The target, a DUF1652 domain-containing protein from Pseudomonas: MMTISFQEARQIIELSFVPLACECKEEEQGITVRLFHAQSGEPQLVVTAIAPERYASIRAISQLVLEIRQELSVAKLRKQMSYSL

The starting design, a minibinder of 94 residues: SYKVVELPEEDKKFLEKLFGKGTKAKVSKNFASFLFYDKKRGQYLLMVVDLGDEPIEIHFFPLNPKDLEAYRKKGKKYADEIKKIAKRLRAKLN

Here is the predicted structure of the unmutated complex.
């Protein structure tokens, strides 16, 4: 039911943002998720220090993906407002 | 620890009618994942069937979070068939 491996979690997370490219990098105390445009490589968002419990189950990953989607939306708004000024 | 699989044509057509053109299915002991492109909403949708314990759960990861409840409702309506498809894929691992 509950605990899935990092490699299993990575598979789900990296597919959750298609067509945006996603890279999950395993670190000592968790992971970093990097989102970027697949063709240009233009960075869109980096979320660091994601604790292991946040990707230890599919339910946890579901919440994590929603939070990252919210951060993406905020980042897009900030970029749009910057161009408007 | 997982295997990219081809769905039987009947199962593929069933899921595509629900969620859009399927691009890839993957299966392991603990889950099956299905990536679709939903033409009606113009977005990719990842569906993950959690096979690790009972009850089997179906999770949706739509690109646009506002559509999550709509996909959940459809998943609930067809849950029995979706679960059967995922179980058949897992059985093929061995």
């Amino acid at each position: 039911m509950m605990t899935i491996s990092f490699q299993e979690a990575r598979q789900i997370i990296e597919l959750s943002f298609v067509p945006l490219a996603c890279e999950c990098k395993e670190e000592e105390q968790g992971i970093t998720v990097r989102l970027f445009h697949a063709q240009s490589g233009e960075p869109q968002l980096v979320v660091t220090a994601i604790a292991p419990e946040r990707y230890a189950s599919i339910r946890a990953i579901s919440q994590l993906v929603l939070e990252i989607r919210q951060e993406l939306s905020v980042a897009k708004l900030r970029k749009q407002m910057s161009y408007s000024l | 620890s997982y295997k990219v699989v081809e769905l039987p044509e009947e199962d593929k057509k069933f899921l595509e009618k629900l969620f859009g053109k399927g691009t890839k299915a993957k299966v392991s002991k603990n889950f099956a994942s299905f990536l679709f492109y939903d033409k009606k909403r113009g977005q990719y949708l990842l569906m993950v069937v959690d096979l690790g314990d009972e009850p089997i759960e179906i999770h949706f990861f739509p690109l646009n979070p506002k559509d999550l409840e709509a996909y959940r409702k459809k998943g609930k309506k067809y849950a029995d068939e979706i679960k059967k498809i995922a179980k058949r894929l897992r059985a093929k691992l061995n």

In the starting model, the binder laid a sheet of strands against a largely helical surface of the target. The middle of that site was hydrophobic, formed by target Ile12, Leu15, Ile58, Ile61 and Val65, and binder Phe31, Leu46, Val48 and Phe61 covered it. Around this patch, the target offered polar groups at Glu8, Gln11, Arg59 and Arg69, and a nonpolar loop at Val18 and Pro19. All structures and binding outcomes described here were predicted computationally, and none was observed in an experiment. Each step began from the best design so far, called the parent.

Under the first change, Y2W, predicted affinity for the target held steady. Binder Tyr2, in a loop, had rested against target Gln11, and the larger tryptophan also reached Glu8 and Ile12. Elsewhere, binder Asn30 lost its hydrogen bond to target Glu8, binder Phe31 traded target Ile12 for Ile4, and binder Val48 left target Ile58. The gains and losses may have cancelled, and the change was not kept.

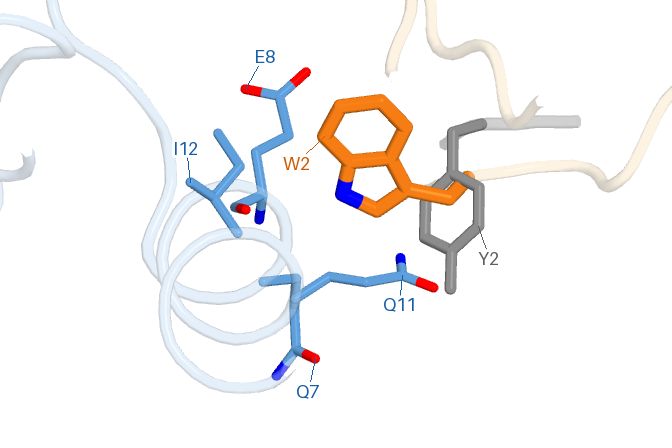
Y2W, with the old side chain in gray, the new one in orange, and target Gln7, Glu8, Gln11 and Ile12 in blue. Dashes in these pictures mark polar contacts in a single prediction; only those that persist from model to model count as bonds in the text.

With S1P, the binder was expected to bind about as tightly as the parent. Its N-terminal serine had only grazed target Glu8, and proline made no lasting contact. There was apparently little to lose by exchanging a hydroxyl for a rigid ring here, and serine stayed.

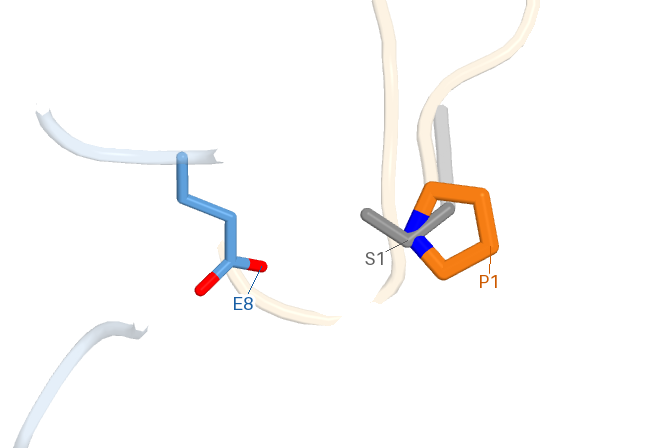
S1P beside target Glu8.

The binder carrying F61Y matched the parent in modelled binding. Binder Phe61, on the fourth strand, sat among target Ile12, Ile61, Ser62 and Val65. Tyrosine preserved that packing, reached target Ser16 and formed a hydrogen bond to Ser62. Binder His59 also bonded to that serine, while binder Pro65 lost touch with target Leu66. New hydrogen bonds often bring little net benefit because their partners must first give up water, which may have been the case here. Phenylalanine was retained.

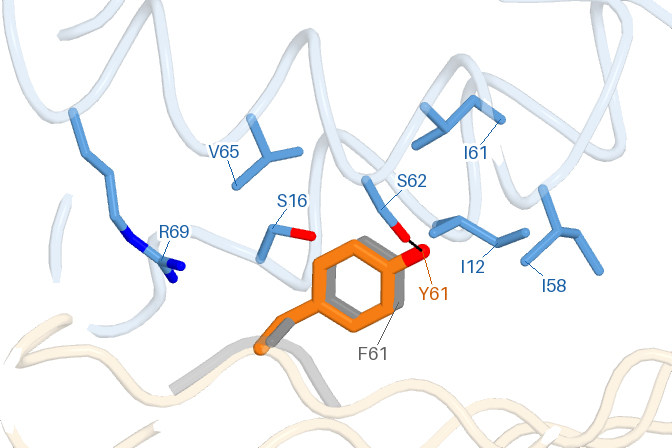
F61Y among target Ile12, Ser16, Ile58, Ile61, Ser62, Val65 and Arg69.

Calculations indicated that D50F disfavored complex formation. Binder Asp50, on the third strand, had lain against target Ile58, and phenylalanine added contacts with target Met2 and Ile4. Meanwhile, Ile58 lost its contact with binder Phe31 and gained one with binder Phe61. A nonpolar group would seem to suit these surroundings, but the bulky ring may have disturbed its neighbors' packing. The parent stood.

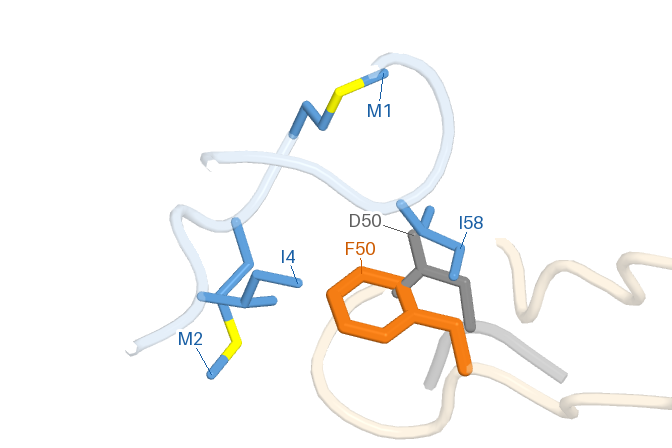
D50F with target Met1, Met2, Ile4 and Ile58.

As for G52E, the binder was predicted to hold the target much as the parent did. Binder Gly52, in a loop, had no stable partner, whereas glutamate lay against target Met2 and formed a hydrogen bond to its backbone. Chain ends are often mobile, so the cost of holding this one still may have offset the new contact. The change was set aside.

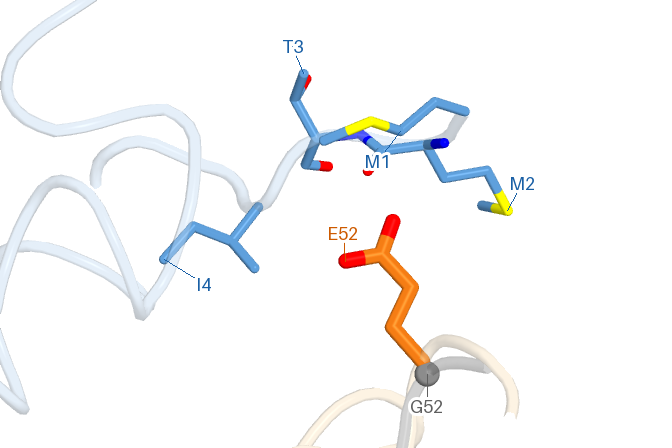
G52E near target Met1, Met2, Thr3 and Ile4.

F61R was strongly unfavorable for predicted binding. The variant could not be placed reliably on the target, so there were no new contacts to inspect. The old ones suggested a reason, since binder Phe61 had been surrounded by target Ile12, Ile61 and Val65, which offer nothing to compensate a buried charge. Tyrosine had kept a neutral aromatic ring and was tolerated, but arginine replaced it with a flexible, charged chain. Phe61 remained.

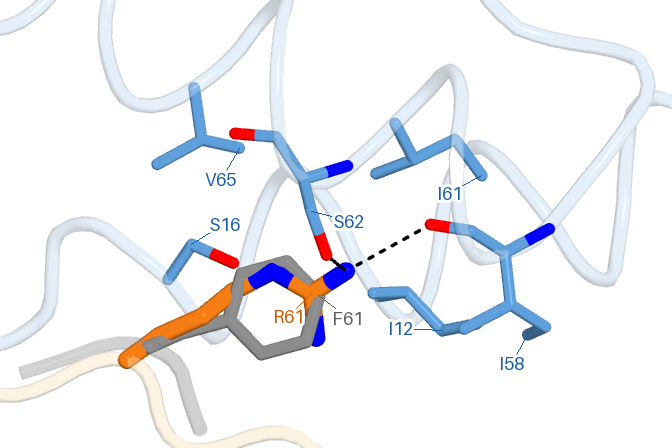
F61R with target Ile12, Ser16, Ile58, Ile61, Ser62 and Val65.

Under S1H, computed affinity stayed about level. Histidine gave up the faint contact between binder Ser1 and target Glu8 and found no regular partner of its own. As with proline, the side chain at this terminus seemed to matter little, and the parent was unchanged.

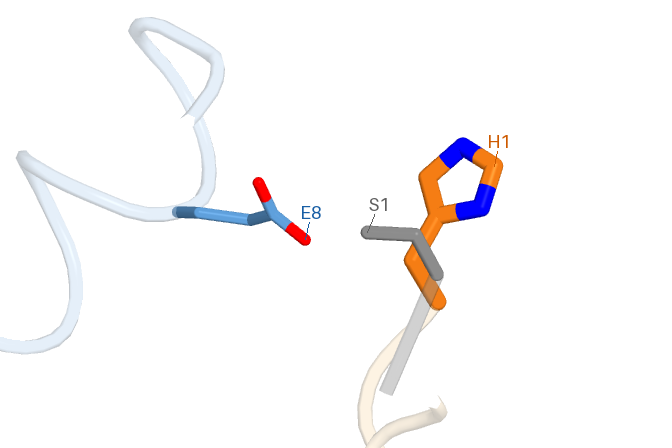
S1H beside target Glu8.

With L46I, the binder was expected to bind less tightly. Binder Leu46, on the third strand, had fitted against target Ile12 and Leu15. Isoleucine kept Leu15 but met Ser16 in place of Ile12, and the hydrogen bond from binder Asn30 to target Glu8 disappeared. The two side chains are equal in size, but isoleucine branches closer to the backbone, so shape was the likely cause of the loss. Leucine was retained.

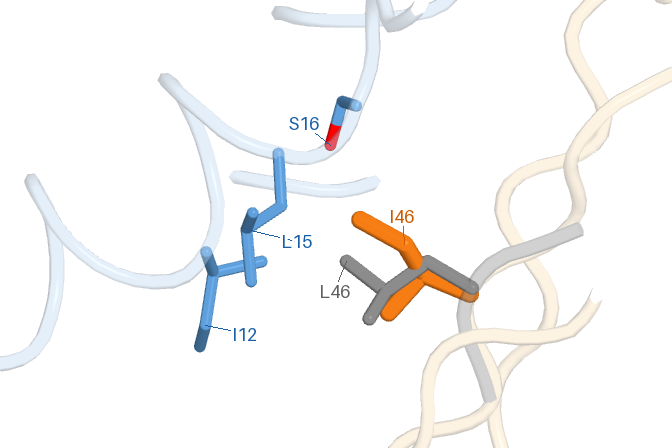
L46I against target Ile12, Leu15 and Ser16.

The binder carrying L18E, F31I, D53S and H59Y together fell far short of the parent in modelled binding. No trustworthy arrangement of the complex emerged. In the parent, binder Phe31 on the second strand had touched target Glu8, Ile12 and Ile58, and binder His59 on the fourth had touched target Ile58 and Arg59. Binder Asp53, in a loop, had only brushed target Met1, and binder Leu18, in the first helix, had no regular target contact. Altering two interface residues could have spoiled the fit, or a charge at position 18 could have unsettled the binder's fold. No single change could be blamed, and none was carried forward from this step.

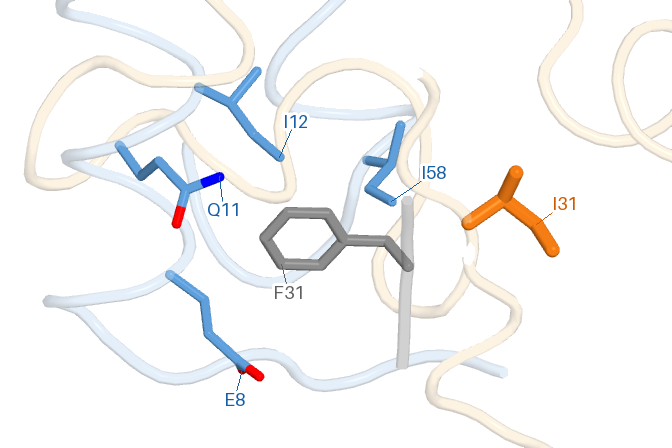
F31I, with the variant laid onto the parent's pose, near target Glu8, Gln11, Ile12 and Ile58.

Calculations indicated that the combination of F31Y, L35V, E57D and P65I disfavored complex formation. Binder Tyr31 kept target Glu8 and Ile58 but lost Ile12, and binder Asn30 again lost its hydrogen bond to Glu8. On the second strand, binder Val35 settled against target Leu15, which leucine had scarcely reached. Binder Asp57 preserved the fourth strand's salt bridge to target Arg59, and binder Ile65, in the second helix, still met target Leu66. The losses at Ile12 and Glu8 resembled those under L46I and were a plausible cause, though the changes were not separated. The set was dropped.

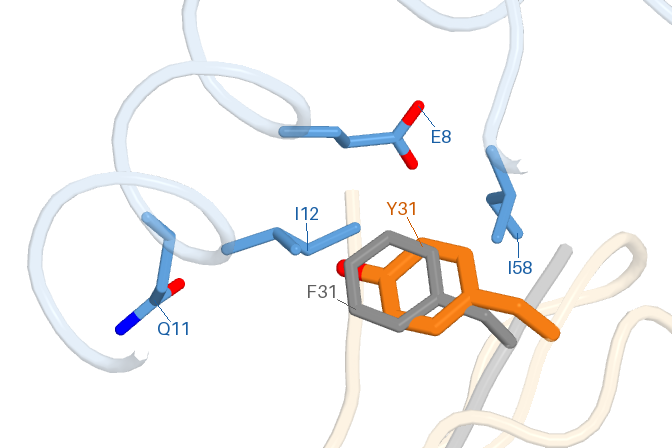
F31Y with target Glu8, Gln11, Ile12 and Ile58.

As for S1N, predicted binding was much like the parent's. Where serine had skimmed target Glu8, asparagine skimmed Ser5, Gln7 and Glu8. Such glancing polar contacts probably offered little over contact with water, and serine stayed.

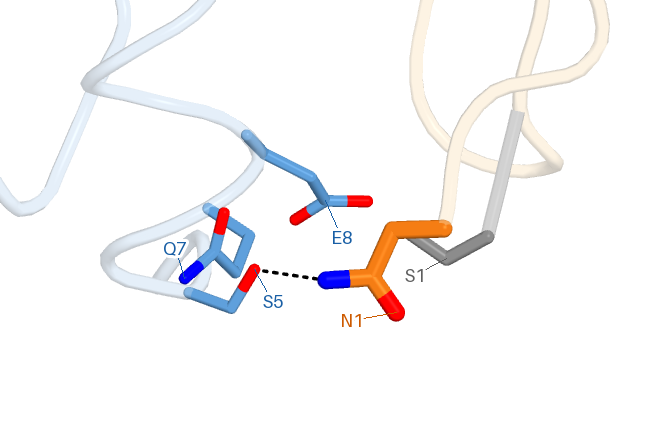
S1N near target Ser5, Gln7 and Glu8.

T23V was favorable for predicted binding, and this variant became the parent. Neither threonine nor valine at this position on the binder's first strand made sustained contact with the target, so the contacts did not explain the gain. Valine replaces a hydroxyl with a methyl group and is well suited to strands, which made an effect on the binder's own fold one possibility.

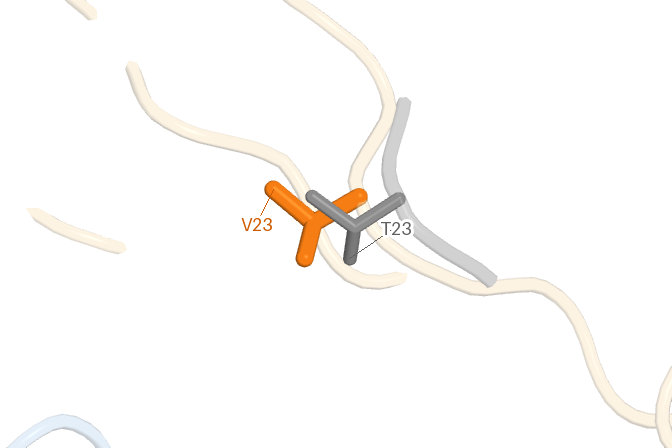
T23V, with no target residue close enough to be drawn.

Under Y44W, computed affinity held level with that of the new parent. Binder Tyr44, on the third strand, had covered target Val18 and Pro19, and tryptophan covered the same pair. A hydrogen bond from binder Ser33 to target Gln11 was lost, as was a contact between binder Asp53 and target Met1. Either aromatic side chain seemed adequate for this nonpolar loop, and tyrosine was kept.

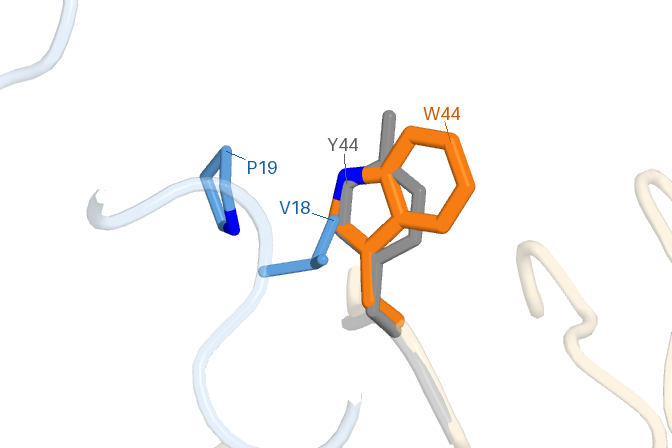
Y44W against target Val18 and Pro19.

With L63S, the binder was expected to bind much more tightly. This binder loop residue made a backbone hydrogen bond to target Arg69 both before and after the change. Elsewhere, hydrogen bonds were lost between binder Asp53 and the backbone of target Met2, and between the backbone of binder Pro62 and target Arg69. These contacts did not account for so large a gain, although a small polar side chain may have suited the loop better than leucine. L63S joined T23V in the parent.

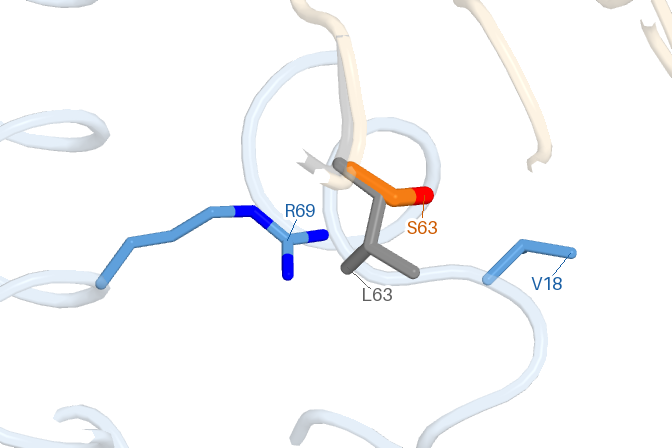
L63S with target Val18 and Arg69.

The binder carrying D53S alone matched the parent in modelled binding. Binder Asp53 had made marginal contact with target Met1 and Met2, and serine made none that persisted. This hinted that D53S had not driven the large loss when it accompanied L18E, F31I and H59Y, although the parent had since changed. It was not adopted at this step.

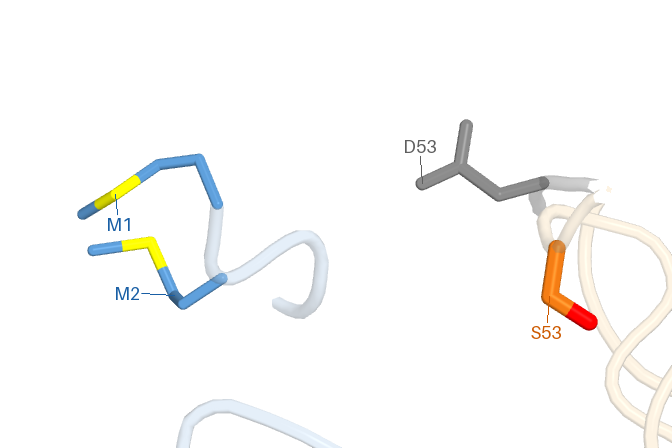
D53S near target Met1 and Met2.

Calculations indicated that F31L, S33L, D50L and D53S together favored complex formation, and all four were kept. Binder Leu31 held on to target Glu8 and Ile12 but released Ile58. On the second strand, binder Ser33 had hardly reached target Leu15, whereas leucine rested on both Leu15 and Gln11. Binder Leu50 kept target Ile58 and added Met2, which binder Ser53 also touched.

Their neighbors adjusted too. Binder Tyr2 gained target Glu8, binder Lys26 formed a hydrogen bond to target Gln11, and binder Phe61 reached target Ile58. In return, binder Leu46 left target Ser16, binder Val48 left target Ile58, and binder Glu57 lost its salt bridge to target Arg59. Broader nonpolar coverage plausibly outweighed those losses. Since D53S alone had been neutral, the leucines were the likelier source of the gain, but none could be credited individually.

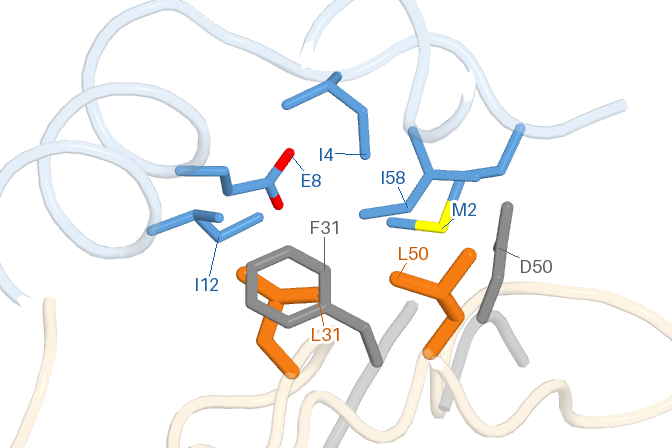
F31L and D50L with target Met2, Ile4, Glu8, Ile12 and Ile58.

The best design overall carried T23V, F31L, S33L, D50L, D53S and L63S. It was predicted to bind far better than the starting design, and its interface was modelled with confidence.

Its sequence: SYKVVELPEEDKKFLEKLFGKGVKAKVSKNLALFLFYDKKRGQYLLMVVLLGSEPIEIHFFPSNPKDLEAYRKKGKKYADEIKKIAKRLRAKLN

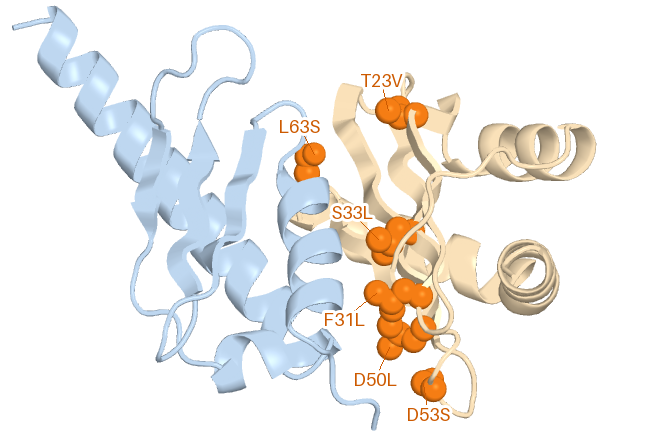
The whole final complex, with the target in pale blue, the binder in pale orange and the side chains that differ from the start as orange spheres.

Taken together, the predictions favored a sheet that covered target Ile12, Leu15, Ile58, Ile61 and Val65 with well-fitted nonpolar side chains. On the binder, that meant a neutral aromatic ring at position 61, leucine in preference to isoleucine at 46, and leucines at 31, 33 and 50 as a group, alongside Val48. Either tyrosine or tryptophan at 44 served against target Val18 and Pro19. At the rim, the best model had hydrogen bonds from binder Lys26, Asn30 and the Pro62 backbone to target Gln11, Glu8 and Arg69, respectively. Valine at binder position 23 and especially serine at 63 were also favored, for reasons the contacts left open.

The predictions argued against arginine at binder position 61, against phenylalanine at 50 in the setting tried, and against giving up both packing on target Ile12 and the hydrogen bond to Glu8 without adequate replacement. The changes tried singly at binder positions 1, 2, 52 and 53 made little difference to expected binding, even when they added contacts.